The target was a bacterial lipoyl-binding domain-containing protein.

Target sequence: MAQVEGINLPDELYYQPDDHLWVRMDGTRASVGLDDLAQRSAGTVNAVRLKPPGRSIAKGKTFGTMEAGKYVGPFRAPIAGQVIEINAEVMSQPGLLNSDPYGKGWLILIEPENAARDLPDLVHGNATQTWLEKTIADWRKRGLLKG

Starting binder, a 94-residue minibinder: SKKKKNKLENLKDQLEQFEDFYEEFLEDDDDEDEEIDVEELMRRFVIQVLKELIEINKSAKKELSYYIKKVKEEDPDPLEYFEKLKEIIEEYLQ

Predicted starting complex, target first:
């Protein structure tokens, strides 16, 4: 568990370092959500929109959007694959991204096209703690974090 | 002040990132994007940036509130607003 000042990033997850989306691998499938640091910086999430499942999506392509108190923008796929499920609960209850970002706040379920190609670009394992520390220090200098 | 400068630099970065997203969206001719109204999202993003600029420089509230009203009432050219916001941010950074 990577942890700084009450912000938690589980070590077993993979993190897209620019978009702050986590990836949880589970066999041939992966779930995707917004990490604890990003949800705190964005503030209260007011709307989540997700594209319908069924199509394959390339890495970096938009699969949805978020509207929060301090952020409006896209969710970009951290890995390529077929989107096989979306979380309807977060679209009806967007605050789940704030209250349970690693559980009920998940966004999409992907069947990866090529995990071996895509996962090495993500932060994972022992690197997570160092990355979190550097990111928090940088974001505080930039005014992206309150307190 | 440094705090005001840092917030402006963050807005500049957010604007650049959103502009990149918008340009990529225009290149992606995918008919199944019915759930994402990029023009409405652009309007909301521009309004959010303008509101943050008002918080940073309250003396500009009247002028920036006018732009918020225009974005809500018109069908704006997104590139025009991206350039306008960049100009305002650069002016405030000086």
């Amino acid at each position: 568990m990577a942890q700084v000042e009450g912000i938690n990033l589980p070590d077993e997850l993979y993190y897209q370092p620019d978009d702050h989306l986590w990836v949880r691998m589970d066999g041939t499938r992966a779930s995707v959500g917004l990490d604890d640091l990003a949800q705190r910086s964005a503030g209260t999430v007011n709307a989540v929109r997700l594209k319908p499942p069924g199509r394959s999506i390339a890495k970096g392509k938009t699969f949805g959007t978020m509207e929060a108190g301090k952020y409006v923008g896209p969710f970009r796929a951290p890995i390529a694959g077929q989107v096989i499920e979306i979380n309807a609960e977060v679209m009806s209850q967007p605050g789940l991204l704030n209250s349970d970002p690693y559980g009920k706040g998940w966004l999409i379920l992907i069947e990866p096209e090529n995990a071996a190609r895509d996962l090495p670009d993500l932060v994972h394992g022992n690197a997570t703690q160092t990355w979190l520390e550097k990111t928090i220090a940088d974001w505080r200098k930039r005014g992206l974090l309150k307190g | 002040s440094k705090k005001k400068k840092n917030k402006l630099e963050n807005l500049k970065d957010q604007l650049e990132q959103f502009e990149d997203f918008y340009e990529e969206f225009l290149e992606d001719d995918d008919d199944e994007d019915e759930e994402i109204d990029v023009e409405e999202l652009m309007r909301r993003f521009v309004i959010q940036v303008l509101k943050e600029l008002i918080e940073i420089n309250k003396s500009a509230k009247k002028e920036l509130s006018y732009y918020i009203k225009k974005v809500k009432e018109e069908d704006p050219d997104p590139l025009e607003y991206f350039e306008k916001l960049k100009e305002i941010i650069e002016e405030y950074l000086q």

The site covered the target's strands and loops from R49 to R76, plus the end of a helix and its following loop, K141 to L144. The binder met it with two helices and the acidic loop between them. All structures and outcomes here were computed, with predicted complexes judged at the interface, and none was measured.

## Variant 1: E24L and F45R

Let's talk about E24L with F45R. The pair hurt predicted binding, and no reliable pose emerged. Binder E24, in helix 1, had formed a salt bridge with target R76, which leucine cannot do. F45, in helix 2, had grazed target V72, a nonpolar partner ill suited to arginine. Either mutation could have been responsible.

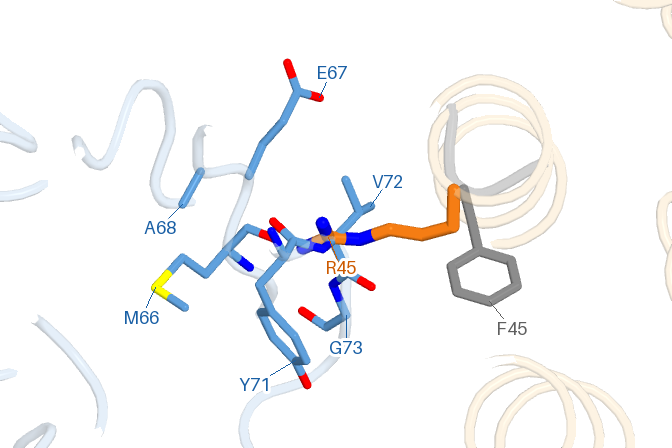
F45R laid onto the earlier design's pose near target E67, Y71 and V72, with the old side chain gray, the new one orange and target residues blue. Dashes in these pictures mark polar contacts in a single prediction; the text counts only contacts that most of the models share.

## Variant 2: F21W and I36Q

With F21W and I36Q, the result was a loss of predicted binding. Binder F21 in helix 1 had rested on target T62 and P74, and I36 in the loop on target K51, G64 and T65. The variant could not be placed confidently. Extra bulk at 21 or polarity at 36 may have spoiled the fit.

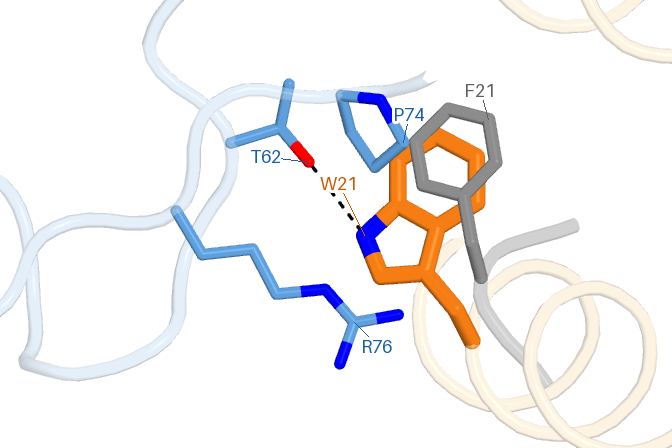
F21W with target T62, P74 and R76.

## Variant 3: N6Q and R44Y

Tried N6Q and R44Y; modelled binding held about steady. In helix 1, position 6 traded a hydrogen bond to target K141's backbone for packing on target R142. In helix 2, tyrosine lost arginine's salt bridge to target E67, but lay against E67 and V72 and hydrogen-bonded to the G69 backbone. Gains and losses seemed to cancel, and the starting binder remained the best design so far.

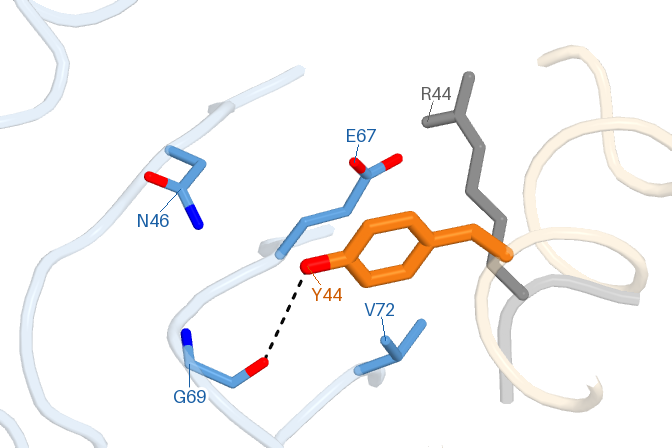
R44Y with target E67, G69 and V72.

## Variant 4: N10L and F45Y

For this binder, N10L with F45Y hindered predicted binding, leaving the pose uncertain. N10 in helix 1 had touched target L144, seemingly a good partner for leucine, while tyrosine added only a hydroxyl to the ring near target V72. These contacts did not explain the loss.

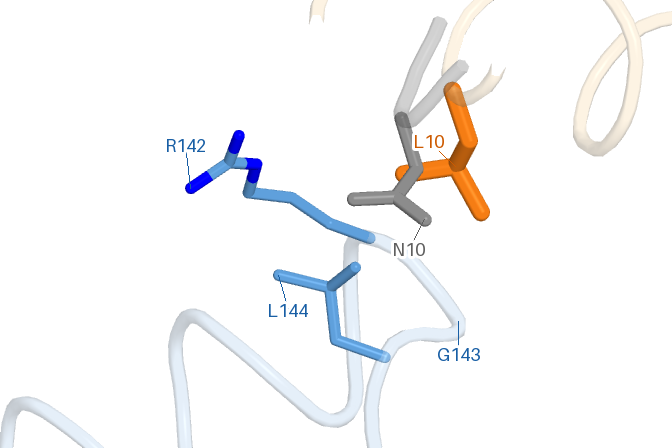
N10L with target R142, G143 and L144.

## Variant 5: Q14S and L41N

Next came Q14S and L41N, which left predicted binding about the same. The pose, however, changed. Binder L41 in helix 2 had sat on target T65 and V72, whereas N41 met target P53, G54 and I84. Position 14 in helix 1, previously without a steady partner, reached target M91. The tie therefore did not show that the original site tolerated asparagine, and neither mutation was kept.

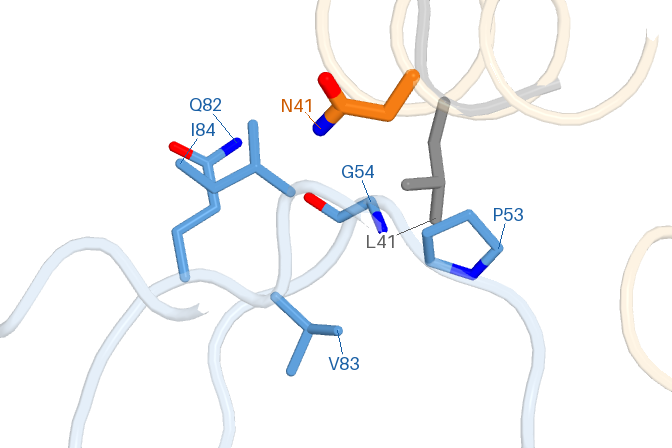
L41N with target P53, G54 and I84, the old binder laid onto the new pose.

## Variant 6: N10T and L41V

When the binder took on N10T and L41V, computed binding fell, and no dependable pose remained. Threonine replaced the asparagine beside target L144. Valine, shorter than leucine, may have failed to span target T65 and V72, though the two effects could not be separated.

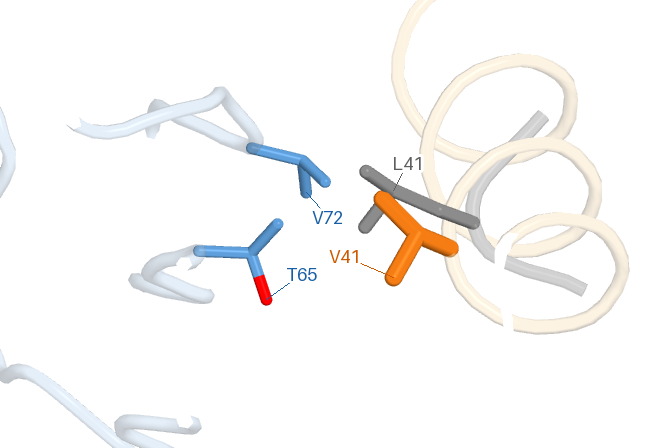
L41V with target T65 and V72.

## Variant 7: Q48V and V49T

Tried Q48V and V49T; binding rose sharply, per model. In helix 2, Q48 had only brushed target G69, K70 and V72, but valine settled against K70 and V72. A compact nonpolar group plausibly suited the target's valine and the hydrocarbon stem of its lysine. Binder E52 also gained contact with K70. Position 49 had no steady partner before or after, although an indirect contribution remained possible. This variant became the best design so far.

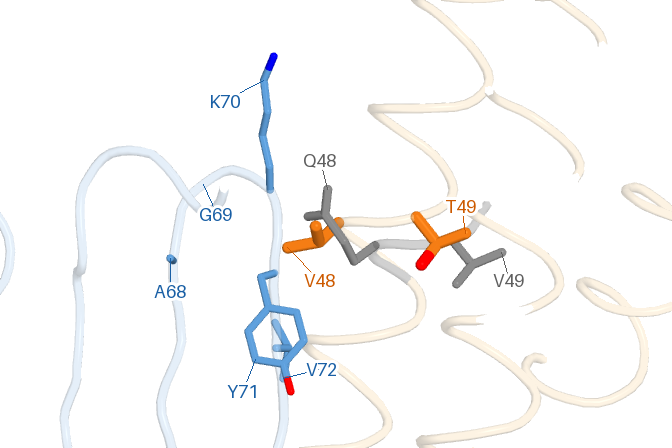
Q48V and V49T with target G69, K70 and V72.

## Variant 8: F21N and E52D

F21N with E52D greatly hindered predicted binding and gave no trustworthy pose. Asparagine removed the binder's aromatic cover from target T62 and P74. Aspartate kept the charge at 52, in helix 2, but shortened the side chain that had leaned on target K70. Both may have cost packing.

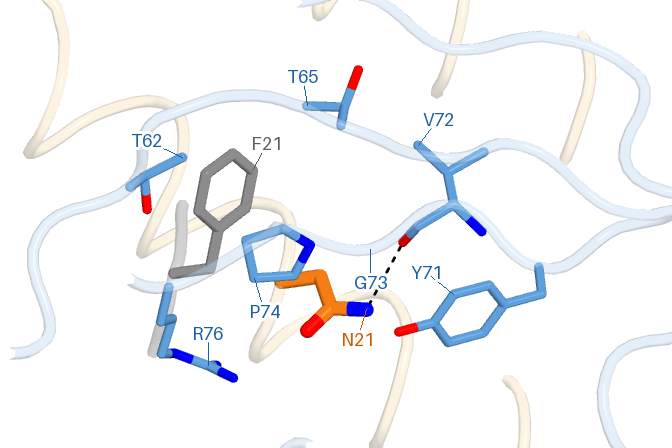
F21N with target T62, P74 and R76.

## Variant 9: Q14E and F21T

Consider Q14E with F21T. Together they hurt predicted binding. Binder position 14 went from skimming target K70 and L144 to skimming Y71. T21 still touched target P74 and hydrogen-bonded to R76, but left T62 to binder E24 and F25, while binder I36 lost target T65. The new polar contacts apparently did not make up for the lost packing.

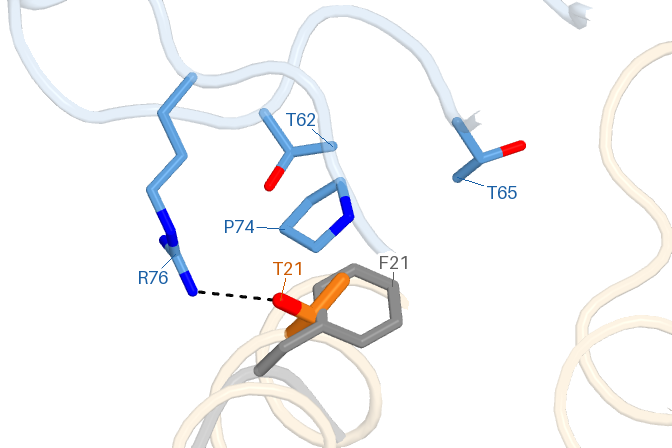
F21T with target T62, P74 and R76.

## Variant 10: E32R and R44H

Giving the binder E32R and R44H brought essentially no change in predicted binding. The charge reversal in the loop broke a salt bridge to target R55, but binder E34 formed one instead, suggesting that neighbouring acids could cover for each other. R44 had been lying on target E67 and V72; histidine kept only E67 and hydrogen-bonded to it. Neither mutation was carried forward.

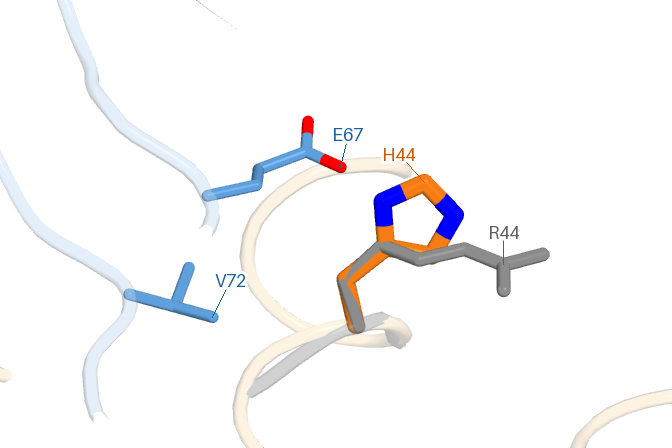
R44H with target E67 and V72.

## Variant 11: N10T and E52Q

Tried N10T and E52Q; modelled binding rose. Binder T10 kept the contact with target L144 and added both packing on R142 and a hydrogen bond to its backbone. Threonine's methyl and hydroxyl seemed to suit this mixed surface. Q52 still lay on target K70 despite losing its charge. N10T had also been in the weaker-predicted variant 6, so its value may have depended on the accompanying residues. Both mutations entered the best design so far.

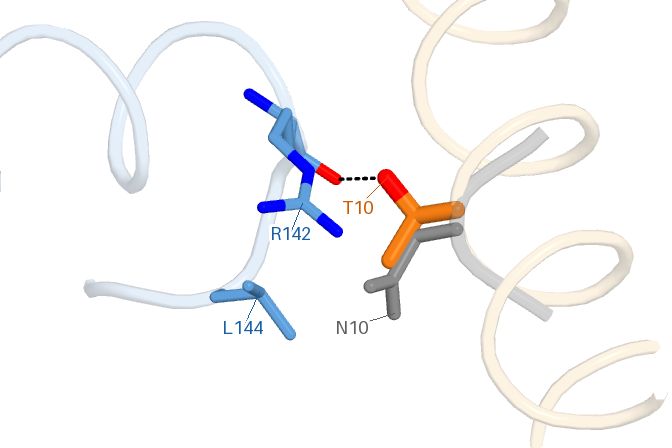
N10T with target R142 and L144.

## Variant 12: F18E and F45I

For this binder, F18E with F45I severely hindered computed binding, and the pose became unreliable. F18 in helix 1 had lightly touched target V72, and F45 now packed against it. Removing both rings and introducing a charge probably disrupted this nonpolar cluster, or the packing between the binder's helices.

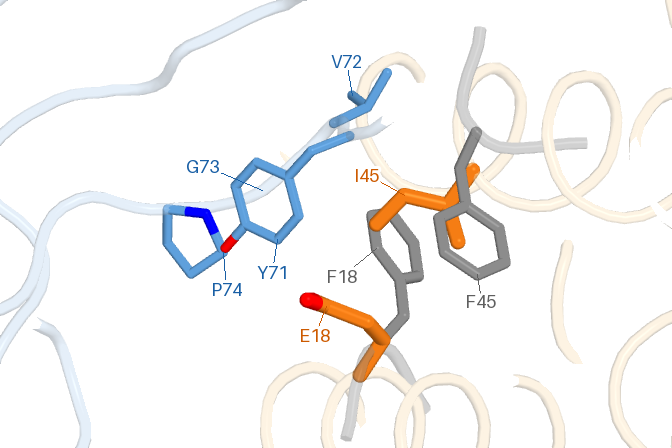
F18E and F45I with target Y71, V72 and P74.

## Variant 13: F18D and R44K

Let's turn to F18D with R44K. They badly hurt predicted binding. Binder D18 still just reached target V72, while K44 left V72 and formed a salt bridge with target E67. Binder F21 shifted from target T62 to R76, and L41 from E67 to G73. Since position 44 had tolerated other replacements, and both acids at 18 accompanied large losses, F18D was the likelier cause.

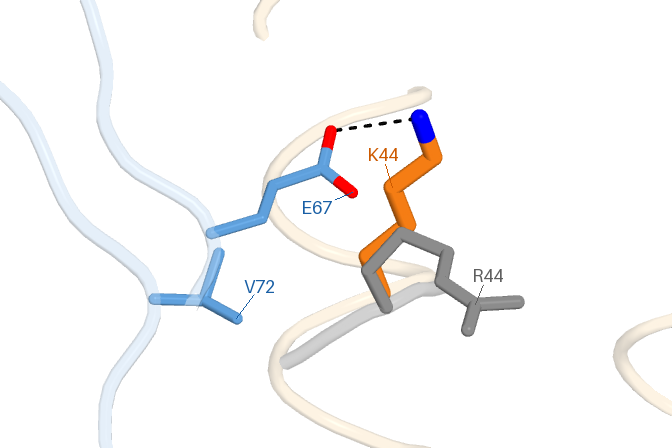
R44K with target E67 and V72.

## Variant 14: N6Y and R44E

With N6Y and R44E, the result was little change in expected binding. Binder Y6 rested on target K141 in place of the backbone hydrogen bond. E44 kept contact with target E67 and V72, even with its negative charge close to E67's. This suggested that charge pairing mattered little at 44. The best design so far stood.

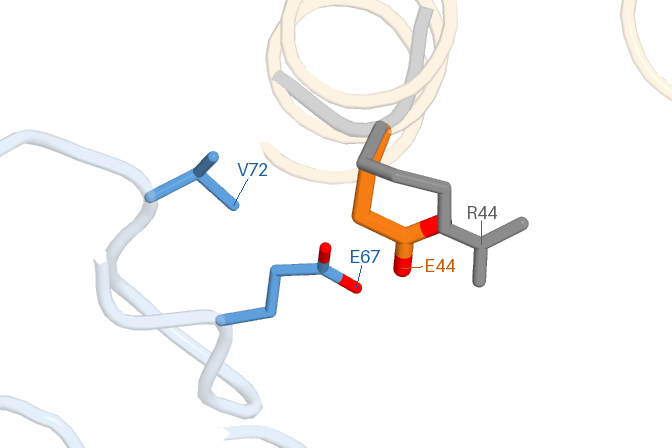
R44E with target E67 and V72.

## Variant 15: I36V and Q52S

Tried I36V and Q52S; binding dropped, per model. Where binder I36 had covered target K51, G64 and T65, valine only grazed T65, and S52 lost steady contact with target K70. Binder N6 and T10 also lost their hydrogen bonds to the target backbone, though T10 gained one to R142's side chain. Both replacements were probably too short.

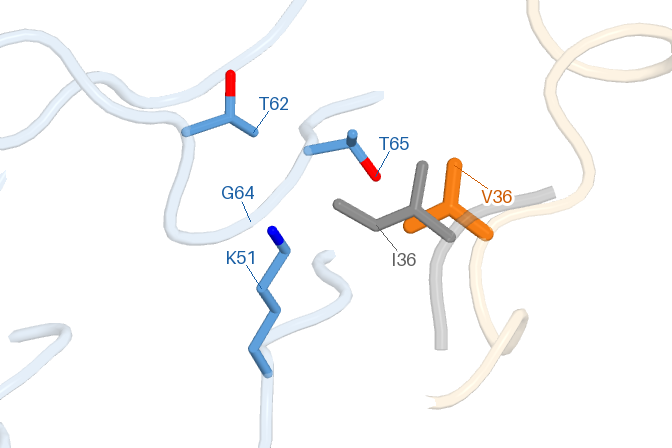
I36V with target K51, G64 and T65.

## Variant 16: Q14R and E35V

For this binder, Q14R with E35V helped predicted binding. Q14 had scarcely touched target L144, whereas the longer arginine hydrogen-bonded to target K70's backbone, as binder Q52 now did too. In the loop, position 35 moved from target P52 to R49, where valine could plausibly use the arginine's nonpolar stem. Neither mutation was tested alone, and both were kept.

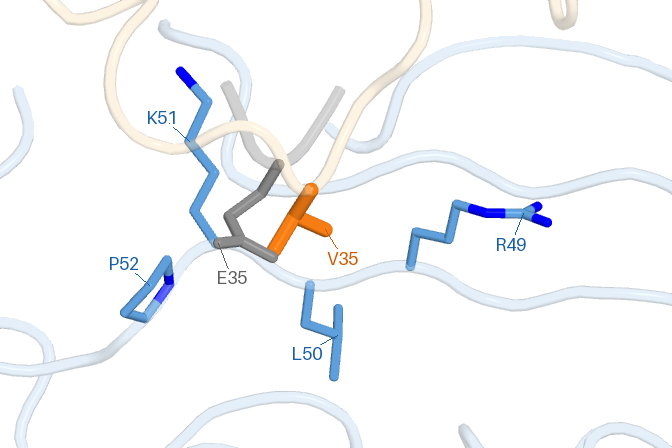
E35V with target R49, K51 and P52.

## What the target wanted

Variant 16 was the best overall, carrying N10T, Q14R, E35V, Q48V, V49T and E52Q. Its predicted binding was far better than the starting binder's, with a confidently modelled interface.

Final sequence: SKKKKNKLETLKDRLEQFEDFYEEFLEDDDDEDEVIDVEELMRRFVIVTLKQLIEINKSAKKELSYYIKKVKEEDPDPLEYFEKLKEIIEEYLQ

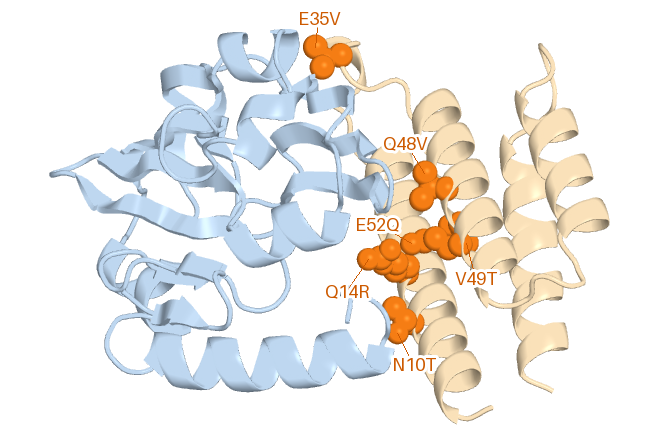
The final complex, with the target pale blue, the binder pale orange and side chains that differ from the start as orange spheres.

The predictions favored a nonpolar centre: binder L41, F45 and V48 around target V72, F21 on target T62 and P74, and I36 across target K51, G64 and T65. Around it, they favored threonine at 10 by target R142, valine at 35 on target R49, and long hydrogen-bond donors, R14 and Q52, reaching target K70's backbone. Binder acids E24, D28 and D30 paired with the basic rim of target K61, R76, K51 and R55. Positions 6, 32 and 44 appeared flexible.

Because mutations came in pairs, the cautions were inferences. The predictions argued against acids at 18, replacing the phenylalanines at 21 or 45, shortening 36 or 52, and disturbing L41, whose replacements came with a lost or different pose.